The target is a GYD domain-containing protein from a Chloroflexota bacterium.

Target sequence: MPKYVVLVNFTDQGIREQQDTSGRAARTKEREARMKELGVTQEAIYLTMGPYDRVVVWDAPSDEAMATFSLWLGRQGGIRTLTMPAFTGAEAASIQA

Starting minibinder sequence: MLSVEEIYELFRSMVDSNEPRFALVIDGPDGVTVVLVKNGDEYILIATTEDGPLAGYVEISEDFTLEDLEDFVDFVARNR

The two are predicted to dock like this:
Amino acid sequence: MPKYVVLVNFTDQGIREQQDTSGRAARTKEREARMKELGVTQEAIYLTMGPYDRVVVWDAPSDEAMATFSLWLGRQGGIRTLTMPAFTGAEAASIQA
Amino acid sequence: MLSVEEIYELFRSMVDSNEPRFALVIDGPDGVTVVLVKNGDEYILIATTEDGPLAGYVEISEDFTLEDLEDFVDFVARNR
């Protein structure tokens, strides 16, 4: 399954939403439901220090599924994302050979 | 699973690539997962173990050496 790395920053809206515990739970359930509809799974999330707030590793069945999910994330207004293709060590070694 | 030397060779290949933006997600030694990110001229190294509460995270440059990577992975593995 194709893998993606996403660099994430919270918007001002997203920062305020993090403080709303009950709203955050509802948004998490909604995001999880959308991921299930699109076949997207979260492999890992890293809290980071520097120019980005999070680095997330997701698996998605296609570029179209990942793009659809990214547009949905953007429409929620809480985060800005930069999405890039990701490869395993084995895949990268094969490509470079 | 790749050795630290093999991961470093992939980093050199990443630096030399014409592709401006991609990432590698690699199973390294001692249960350490390594994530390398290229975003234009910016490089990010993340290393974590399944047991540790925090991932190691550094912004790195193309001058990053094999010894630097070895030290970083060893640090993450020892502080699990």
């Amino acid at each position: 399954m194709p893998k993606y790395v996403v660099l994430v920053n919270f918007t001002d809206q997203g920062i305020r939403e993090q403080q709303d515990t009950s709203g955050r739970a509802a948004r998490t359930k909604e995001r999880e439901a959308r991921m299930k509809e699109l076949g997207v799974t979260q492999e890992a999330i890293y809290l980071t220090m520097g120019p980005y707030d999070r680095v997330v590793v997701w698996d998605a069945p296609s570029d179209e599924a990942m793009a659809t999910f990214s547009l949905w994330l953007g429409r929620q207004g809480g985060i800005r994302t930069l999405t890039m293709p990701a490869f395993t060590g084995a895949e990268a070694a094969s490509i470079q050979a | 699973m790749l050795s630290v030397e093999e991961i470093y060779e992939l980093f050199r290949s990443m630096v030399d690539s014409n592709e401006p933006r991609f990432a590698l997600v690699i199973d390294g030694p001692d249960g350490v997962t390594v994530v390398l990110v290229k975003n234009g001229d910016e490089y990010i190294l993340i290393a974590t173990t399944e047991d540790g509460p925090l991932a190691g995270y550094v912004e790195i440059s193309e001058d990053f050496t094999l010894e630097d990577l070895e030290d970083f992975v060893d640090f993450v593995a020892r502080n699990r």

No experiment stands behind the structures or binding outcomes described here; all are computed predictions.

## Design 1: L10A, R21P, E42K

Per the model, the binder substitutions L10A, R21P and E42K probably lower affinity sharply. In the starting design, L10 in the first helix rests on target A92, R21 in the first strand lies against target L82 and M84, and E42 hydrogen-bonds to target Y52. The variant cannot be placed reliably on the target. Proline suits strands poorly, making R21P a suspect, though an unproven one. The starting design remains the template, the best so far, on which the next design is built.

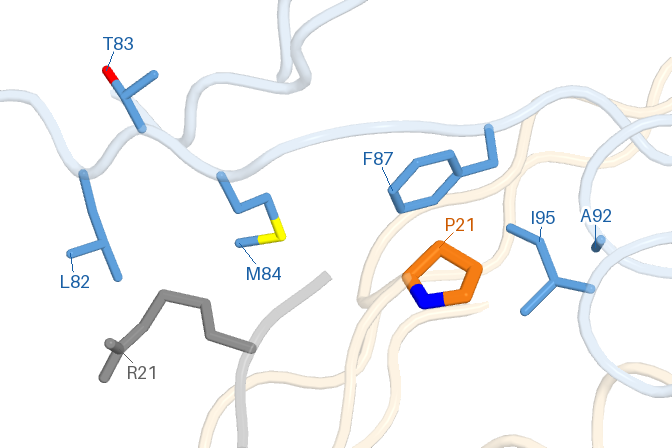
R21P, laid onto the earlier design's pose near target L82, T83 and M84, with the old side chain gray, the new one orange and target residues blue. Throughout, dashed lines are the polar contacts of just the one model drawn; only those that persist from model to model count as bonds in the text.

## Design 2: L10K, N39G, Y57L

Computed against the template, L10K, N39G and Y57L are strongly negative for binding. They put a charge where the binder met target A92, remove the side chain that hydrogen-bonded to target Y52, and shrink the one resting on target T48. No dependable bound arrangement emerges, and the blame cannot be divided among them.

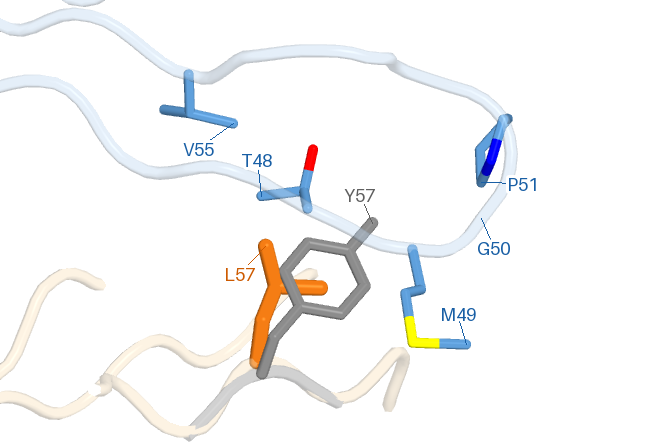
Y57L, laid onto the earlier design's pose beside target T48, M49, G50 and P51.

## Design 3: A23P

A23P renders the binder far less potent in the prediction. Binder A23 nestles among target V5, M84 and A86, while its backbone hydrogen-bonds to target P85 and F87, pairing the first strand with a target strand. Proline has no amide hydrogen to donate and restricts backbone shape, so it probably breaks this pairing. Consistent with that, the model finds no convincing complex.

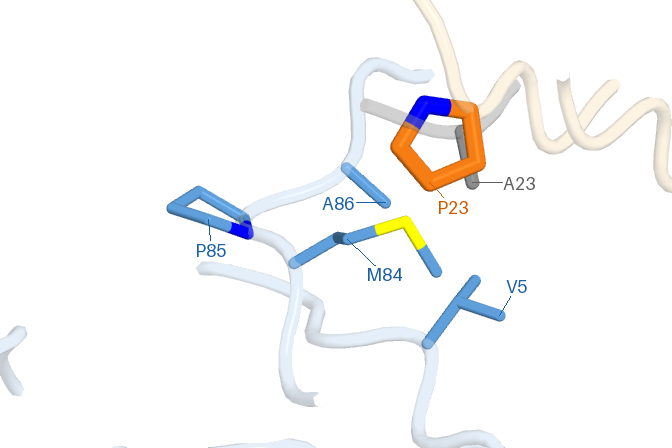
A23P among target V5, M84, P85 and A86.

## Design 4: L10M, F22Q, Y57W

The L10M, F22Q, Y57W form is predicted to grip the target far less tightly. Binder F22 ordinarily lies against target F87, and glutamine replaces its aromatic ring with a polar group. The other substitutions reshape the side chains facing target A92 and T48. Losing the ring is a plausible cause, but the variant's placement is too uncertain to tell.

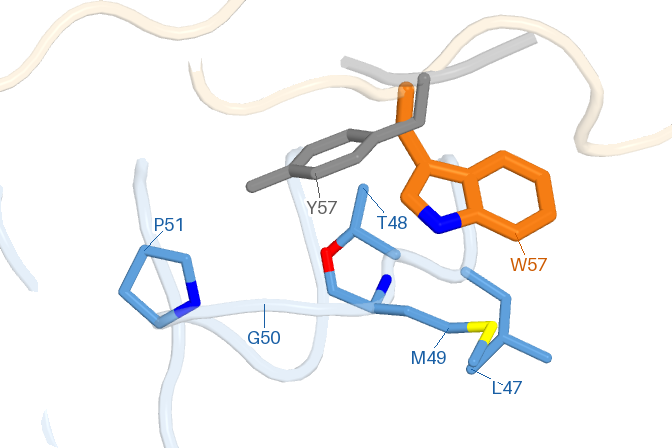
Y57W beside target L47 through P51.

## Design 5: E9R, F22Y, Y57L

With E9R, F22Y and Y57L, predicted affinity improves. Binder position 9 has no lasting target contact before or after, and Y22 preserves the aromatic contact with target F87. L57, in the fourth strand, keeps target T48 and adds target P51. The binder loop also engages, with P53 and A55 forming backbone hydrogen bonds to target L47.

Leucine may let this side of the binder settle closer, although no substitution is isolated here. Y57L also appears in design 2, a reminder that a poor combination says little about each member. All three substitutions enter the template.

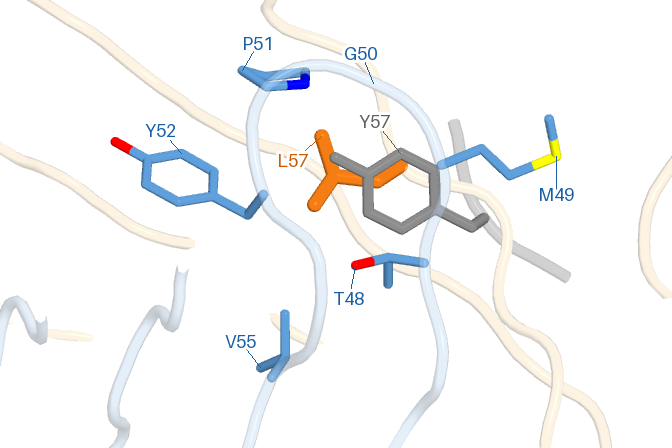
Y57L near target T48, P51 and Y52.

## Design 6: T33I

Modelled binding with T33I roughly holds. Threonine and isoleucine at this second-strand position both only graze target Y46, so the added hydrophobic surface probably has little to bury against. The template keeps threonine.

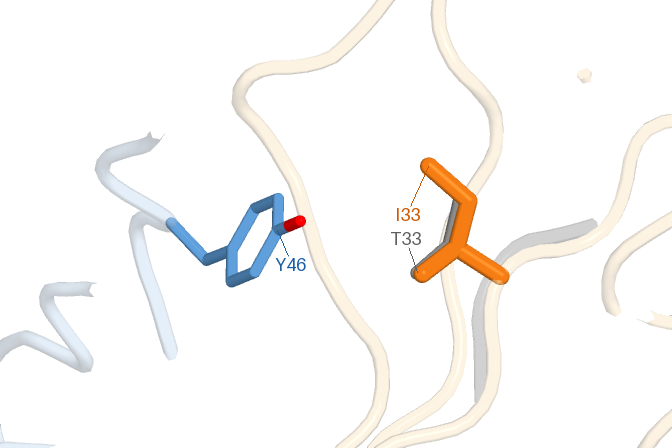
T33I beside target Y46.

## Design 7: I46F

According to the model, I46F probably leaves affinity about the same. Binder I46, in the third strand, touches target V55, and the larger ring also reaches target Y46 and T48. However, binder P53 loses its hydrogen bond to target L47, and binder A55 and E59 come away from target Y46 and P51. Gains and losses may cancel, and I46F is not kept.

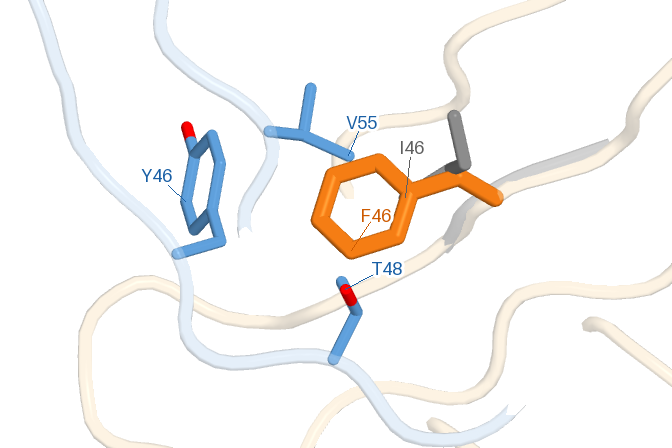
I46F with target Y46, T48 and V55.

## Design 8: S13F, Y22T, K38A

Relative to the template, S13F, Y22T and K38A compute as strongly negative for binding. F13 gains packing against target I95 and Q96, while position 38 remains marginal to target M84. T22 merely brushes target F87, where tyrosine made solid contact. As in design 4, the missing ring is a candidate explanation, though bulk at binder position 13 could also contribute.

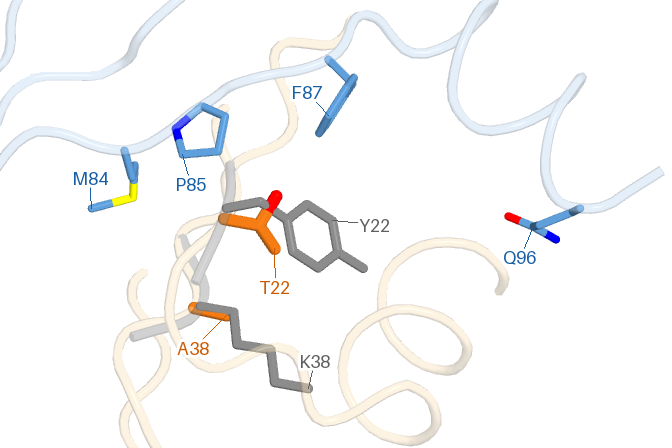
Y22T and K38A with target M84, P85, F87 and Q96.

## Design 9: V35W, L57I, E59V

V35W, L57I and E59V are expected to make the binder less potent. W35 spreads across target V5, Y46, V55 and V57, but I57 trades target T48 and P51 for Y52, and V59 scarcely reaches target P51. Binder V25 also loses its contact with target K3 and its backbone hydrogen bond to target G89. The tryptophan may be prying at the strand pairing, a cost that new hydrogen bonds to target Q96 apparently do not repay.

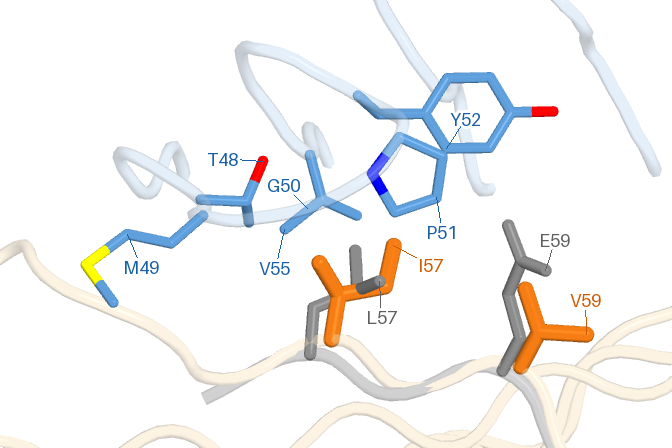
L57I and E59V near target T48, P51 and Y52.

## Design 10: R21G, L57F, E59P

The binder carrying R21G, L57F and E59P has a much weaker predicted grip. F57 lies along target T48 through P51, but G21 gives up packing on target M84, P59 leaves target P51, and binder P53 detaches from target L47. Glycine and proline both tend to destabilize strands, which may outweigh the ring's broader contact.

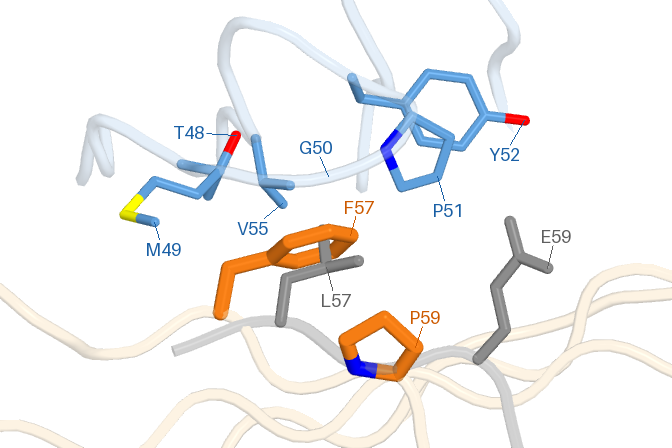
L57F and E59P alongside target T48 through Y52.

## Design 11: R21Y, L24M, I46F

For R21Y, L24M and I46F, computed affinity worsens greatly. Y21 only skims target M84, and M24 retains target A92 but loses target F87. F46 makes the same contacts as in design 7, again with a loosened binder loop. Since I46F alone is about neutral, the first-strand substitutions, or their combination with it, probably account for the drop.

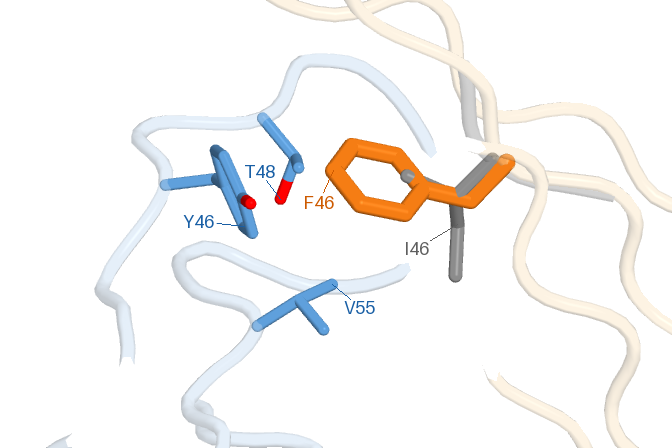
I46F amid target Y46, T48 and V55.

## Design 12: Y22K, V37L, L54F

Predicted binding with Y22K, V37L and L54F falls steeply. In the template these positions meet target F87, M84 and L47, respectively, all hydrophobic partners. The variant swaps a ring for a charged chain and enlarges the other two side chains. It yields no trustworthy complex to inspect, but the outcome again fits a preference for an aromatic residue at binder position 22.

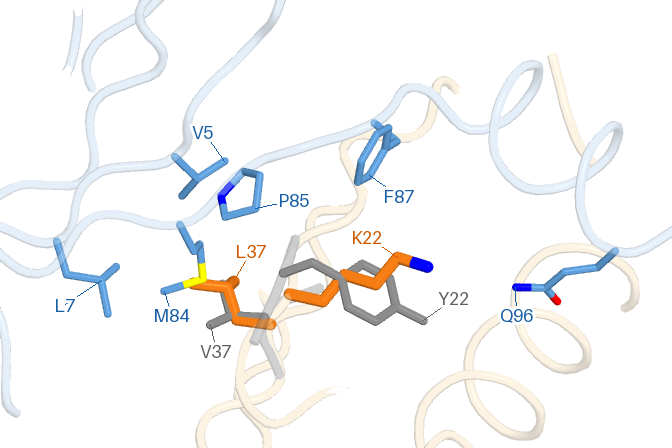
V37L and Y22K near target V5, L7, M84 and F87.

## Design 13: S13G

Per the model, S13G probably boosts affinity by a large margin. Serine and glycine at this first-helix position both make only glancing contact with target Q96, and the gains appear around them. The backbone of binder M14 now hydrogen-bonds to Q96, and binder Y22 both packs against and hydrogen-bonds to it, although binder L2 leaves target G89.

Glycine usually costs a helix some stability, but here removing the side chain may give target Q96 room to approach. This single substitution earns the credit and joins the template.

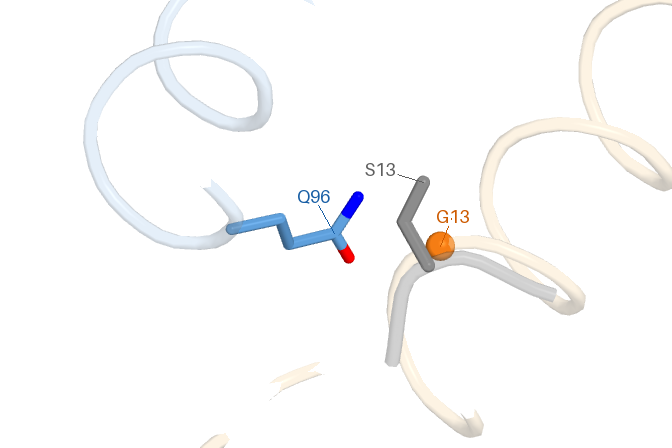
S13G next to target Q96.

## Design 14: L57F

Set against the new template, L57F is computed to be negative for binding. Leucine touches target T48, P51 and Y52, whereas phenylalanine holds no stable contact. Binder P53 also separates from target L47, and binder M14 loses its bond to target Q96. The ring does find contacts in design 10, yet P53 detaches there too, suggesting that a ring at position 57 interferes with seating the loop.

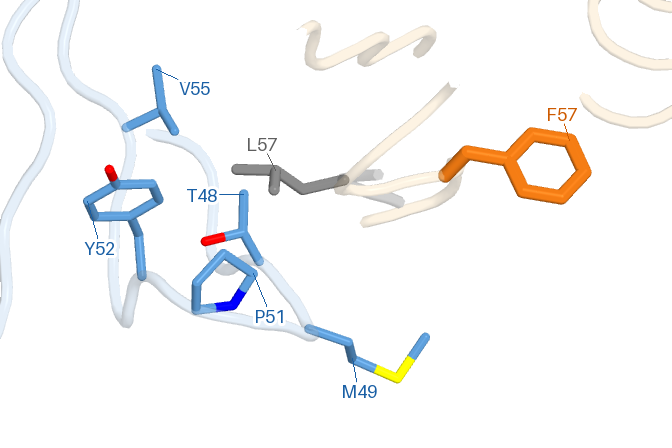
L57F near target T48, P51 and Y52.

## Design 15: Y22F, A55Y, L57V

Y22F, A55Y and L57V leave the binder far less potent in the model. F22 keeps target F87 but loses target I95 and Q96, and has no hydroxyl to hydrogen-bond with. Y55 loses alanine's contact with target Y46 and its backbone bond to target L47, while the shorter V57 reaches only target T48. Separate patches weaken together, so no single substitution can be blamed.

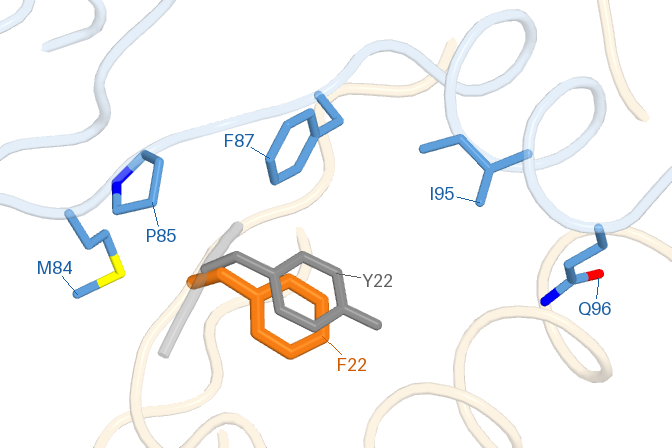
Y22F with target F87, I95 and Q96.

## Design 16: L2F, L24I, T48A

The L2F, L24I, T48A form is predicted to grip more tightly. Near the binder's amino terminus, F2 settles on target G89 and A90, where leucine had no persistent contact. I24 keeps target A92 while releasing target F87, and binder A48 touches target Y46 as threonine did. Binder L10, Y22 and V25 gain contacts with target A93, P85 and V57, respectively.

The hydrogen bonds from binder M14 and Y22 to target Q96 disappear, so the added nonpolar packing may more than compensate. The three substitutions pass into the template and share the credit.

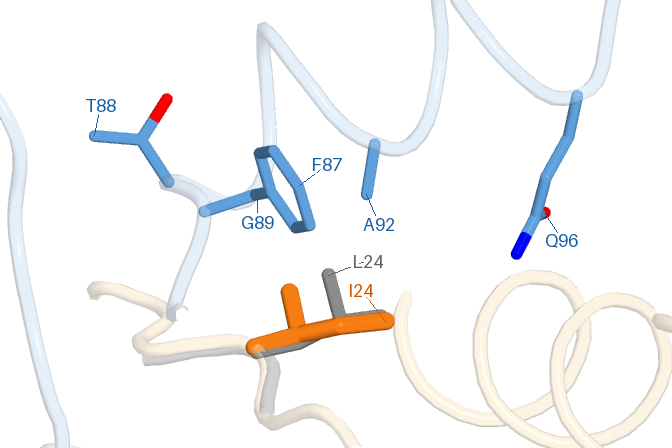
L24I near target F87, G89 and A92.

## Design 17: F2T, L10Y, L57M

With F2T, L10Y and L57M, expected affinity worsens. T2 abandons target G89 and A90. Y10 gains a hydrogen bond to the backbone of target G89 but loses target A93, and M57 adds target Y52. Binder Y22 recovers target Q96, while binder V25 loses its backbone bond to target G89, as in design 9. The new contacts may be a poor exchange for the F2 ring and intact strand pairing.

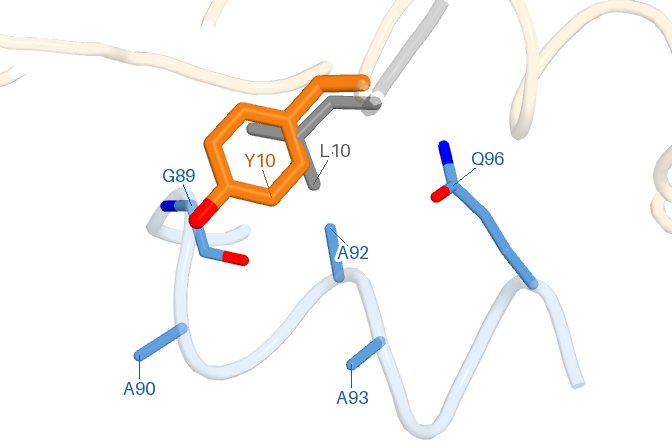
L10Y with target G89, A92, A93 and Q96.

## Design 18: N18P, E42R, D68E

Predicted binding with N18P, E42R and D68E holds about level. These binder positions lie in a loop, the third strand and the second helix, and none steadily engages the target before or after. Proline is probably tolerated here because it sits outside the strands. None of the three is carried forward.

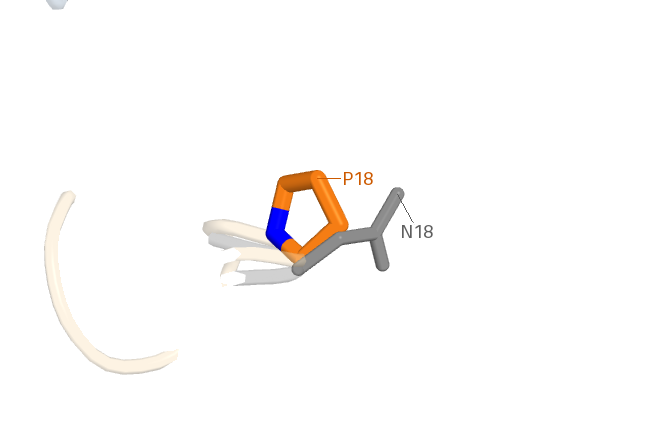
N18P, with no target residue close enough to be drawn.

## What the predictions favor

The best overall is design 16, predicted to bind far better than the start and with a confidently modelled interface. It carries L2F, E9R, S13G, F22Y, L24I, T48A and Y57L.

Final sequence: MFSVEEIYRLFRGMVDSNEPRYAIVIDGPDGVTVVLVKNGDEYILIAATEDGPLAGLVEISEDFTLEDLEDFVDFVARNR

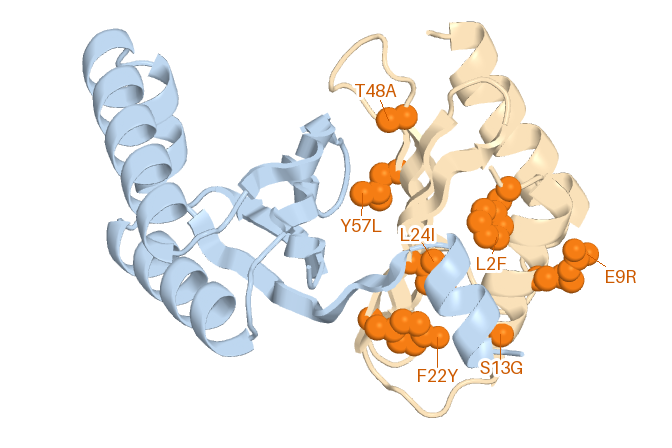
The whole final complex, with the target pale blue, the binder pale orange and side chains that differ from the start as orange spheres.

The predictions favor a binder whose first strand pairs with the target, through backbone hydrogen bonds from binder A23 and V25 to target P85, F87 and G89. Around that pairing they favor an aromatic residue at binder position 22, tyrosine in the best designs, against target F87, with binder R21 lying across target L82 and M84. The target helix is met by hydrophobic side chains at binder positions 2, 10 and 24. Glycine at binder position 13, near target Q96, is the only gain traced to a single substitution.

On the other side, the favored binder keeps its P53, L54 and A55 loop against target L47, with leucine at position 57 on target T48 and P51, and E59 also touching that proline. Modest nonpolar side chains at binder positions 37, 44, 46 and 48 cover target M84, Y52, V55 and Y46, respectively.

The predictions argue most directly against proline at binder position 23 and phenylalanine at 57. Combined substitutions also caution against removing the ring at 22, replacing R21 or enlarging A55. Extra bulk at 35 or 46 adds local contacts without a predicted benefit in these designs, so a new contact is best judged by whether the strand pairing and the loop stay in place.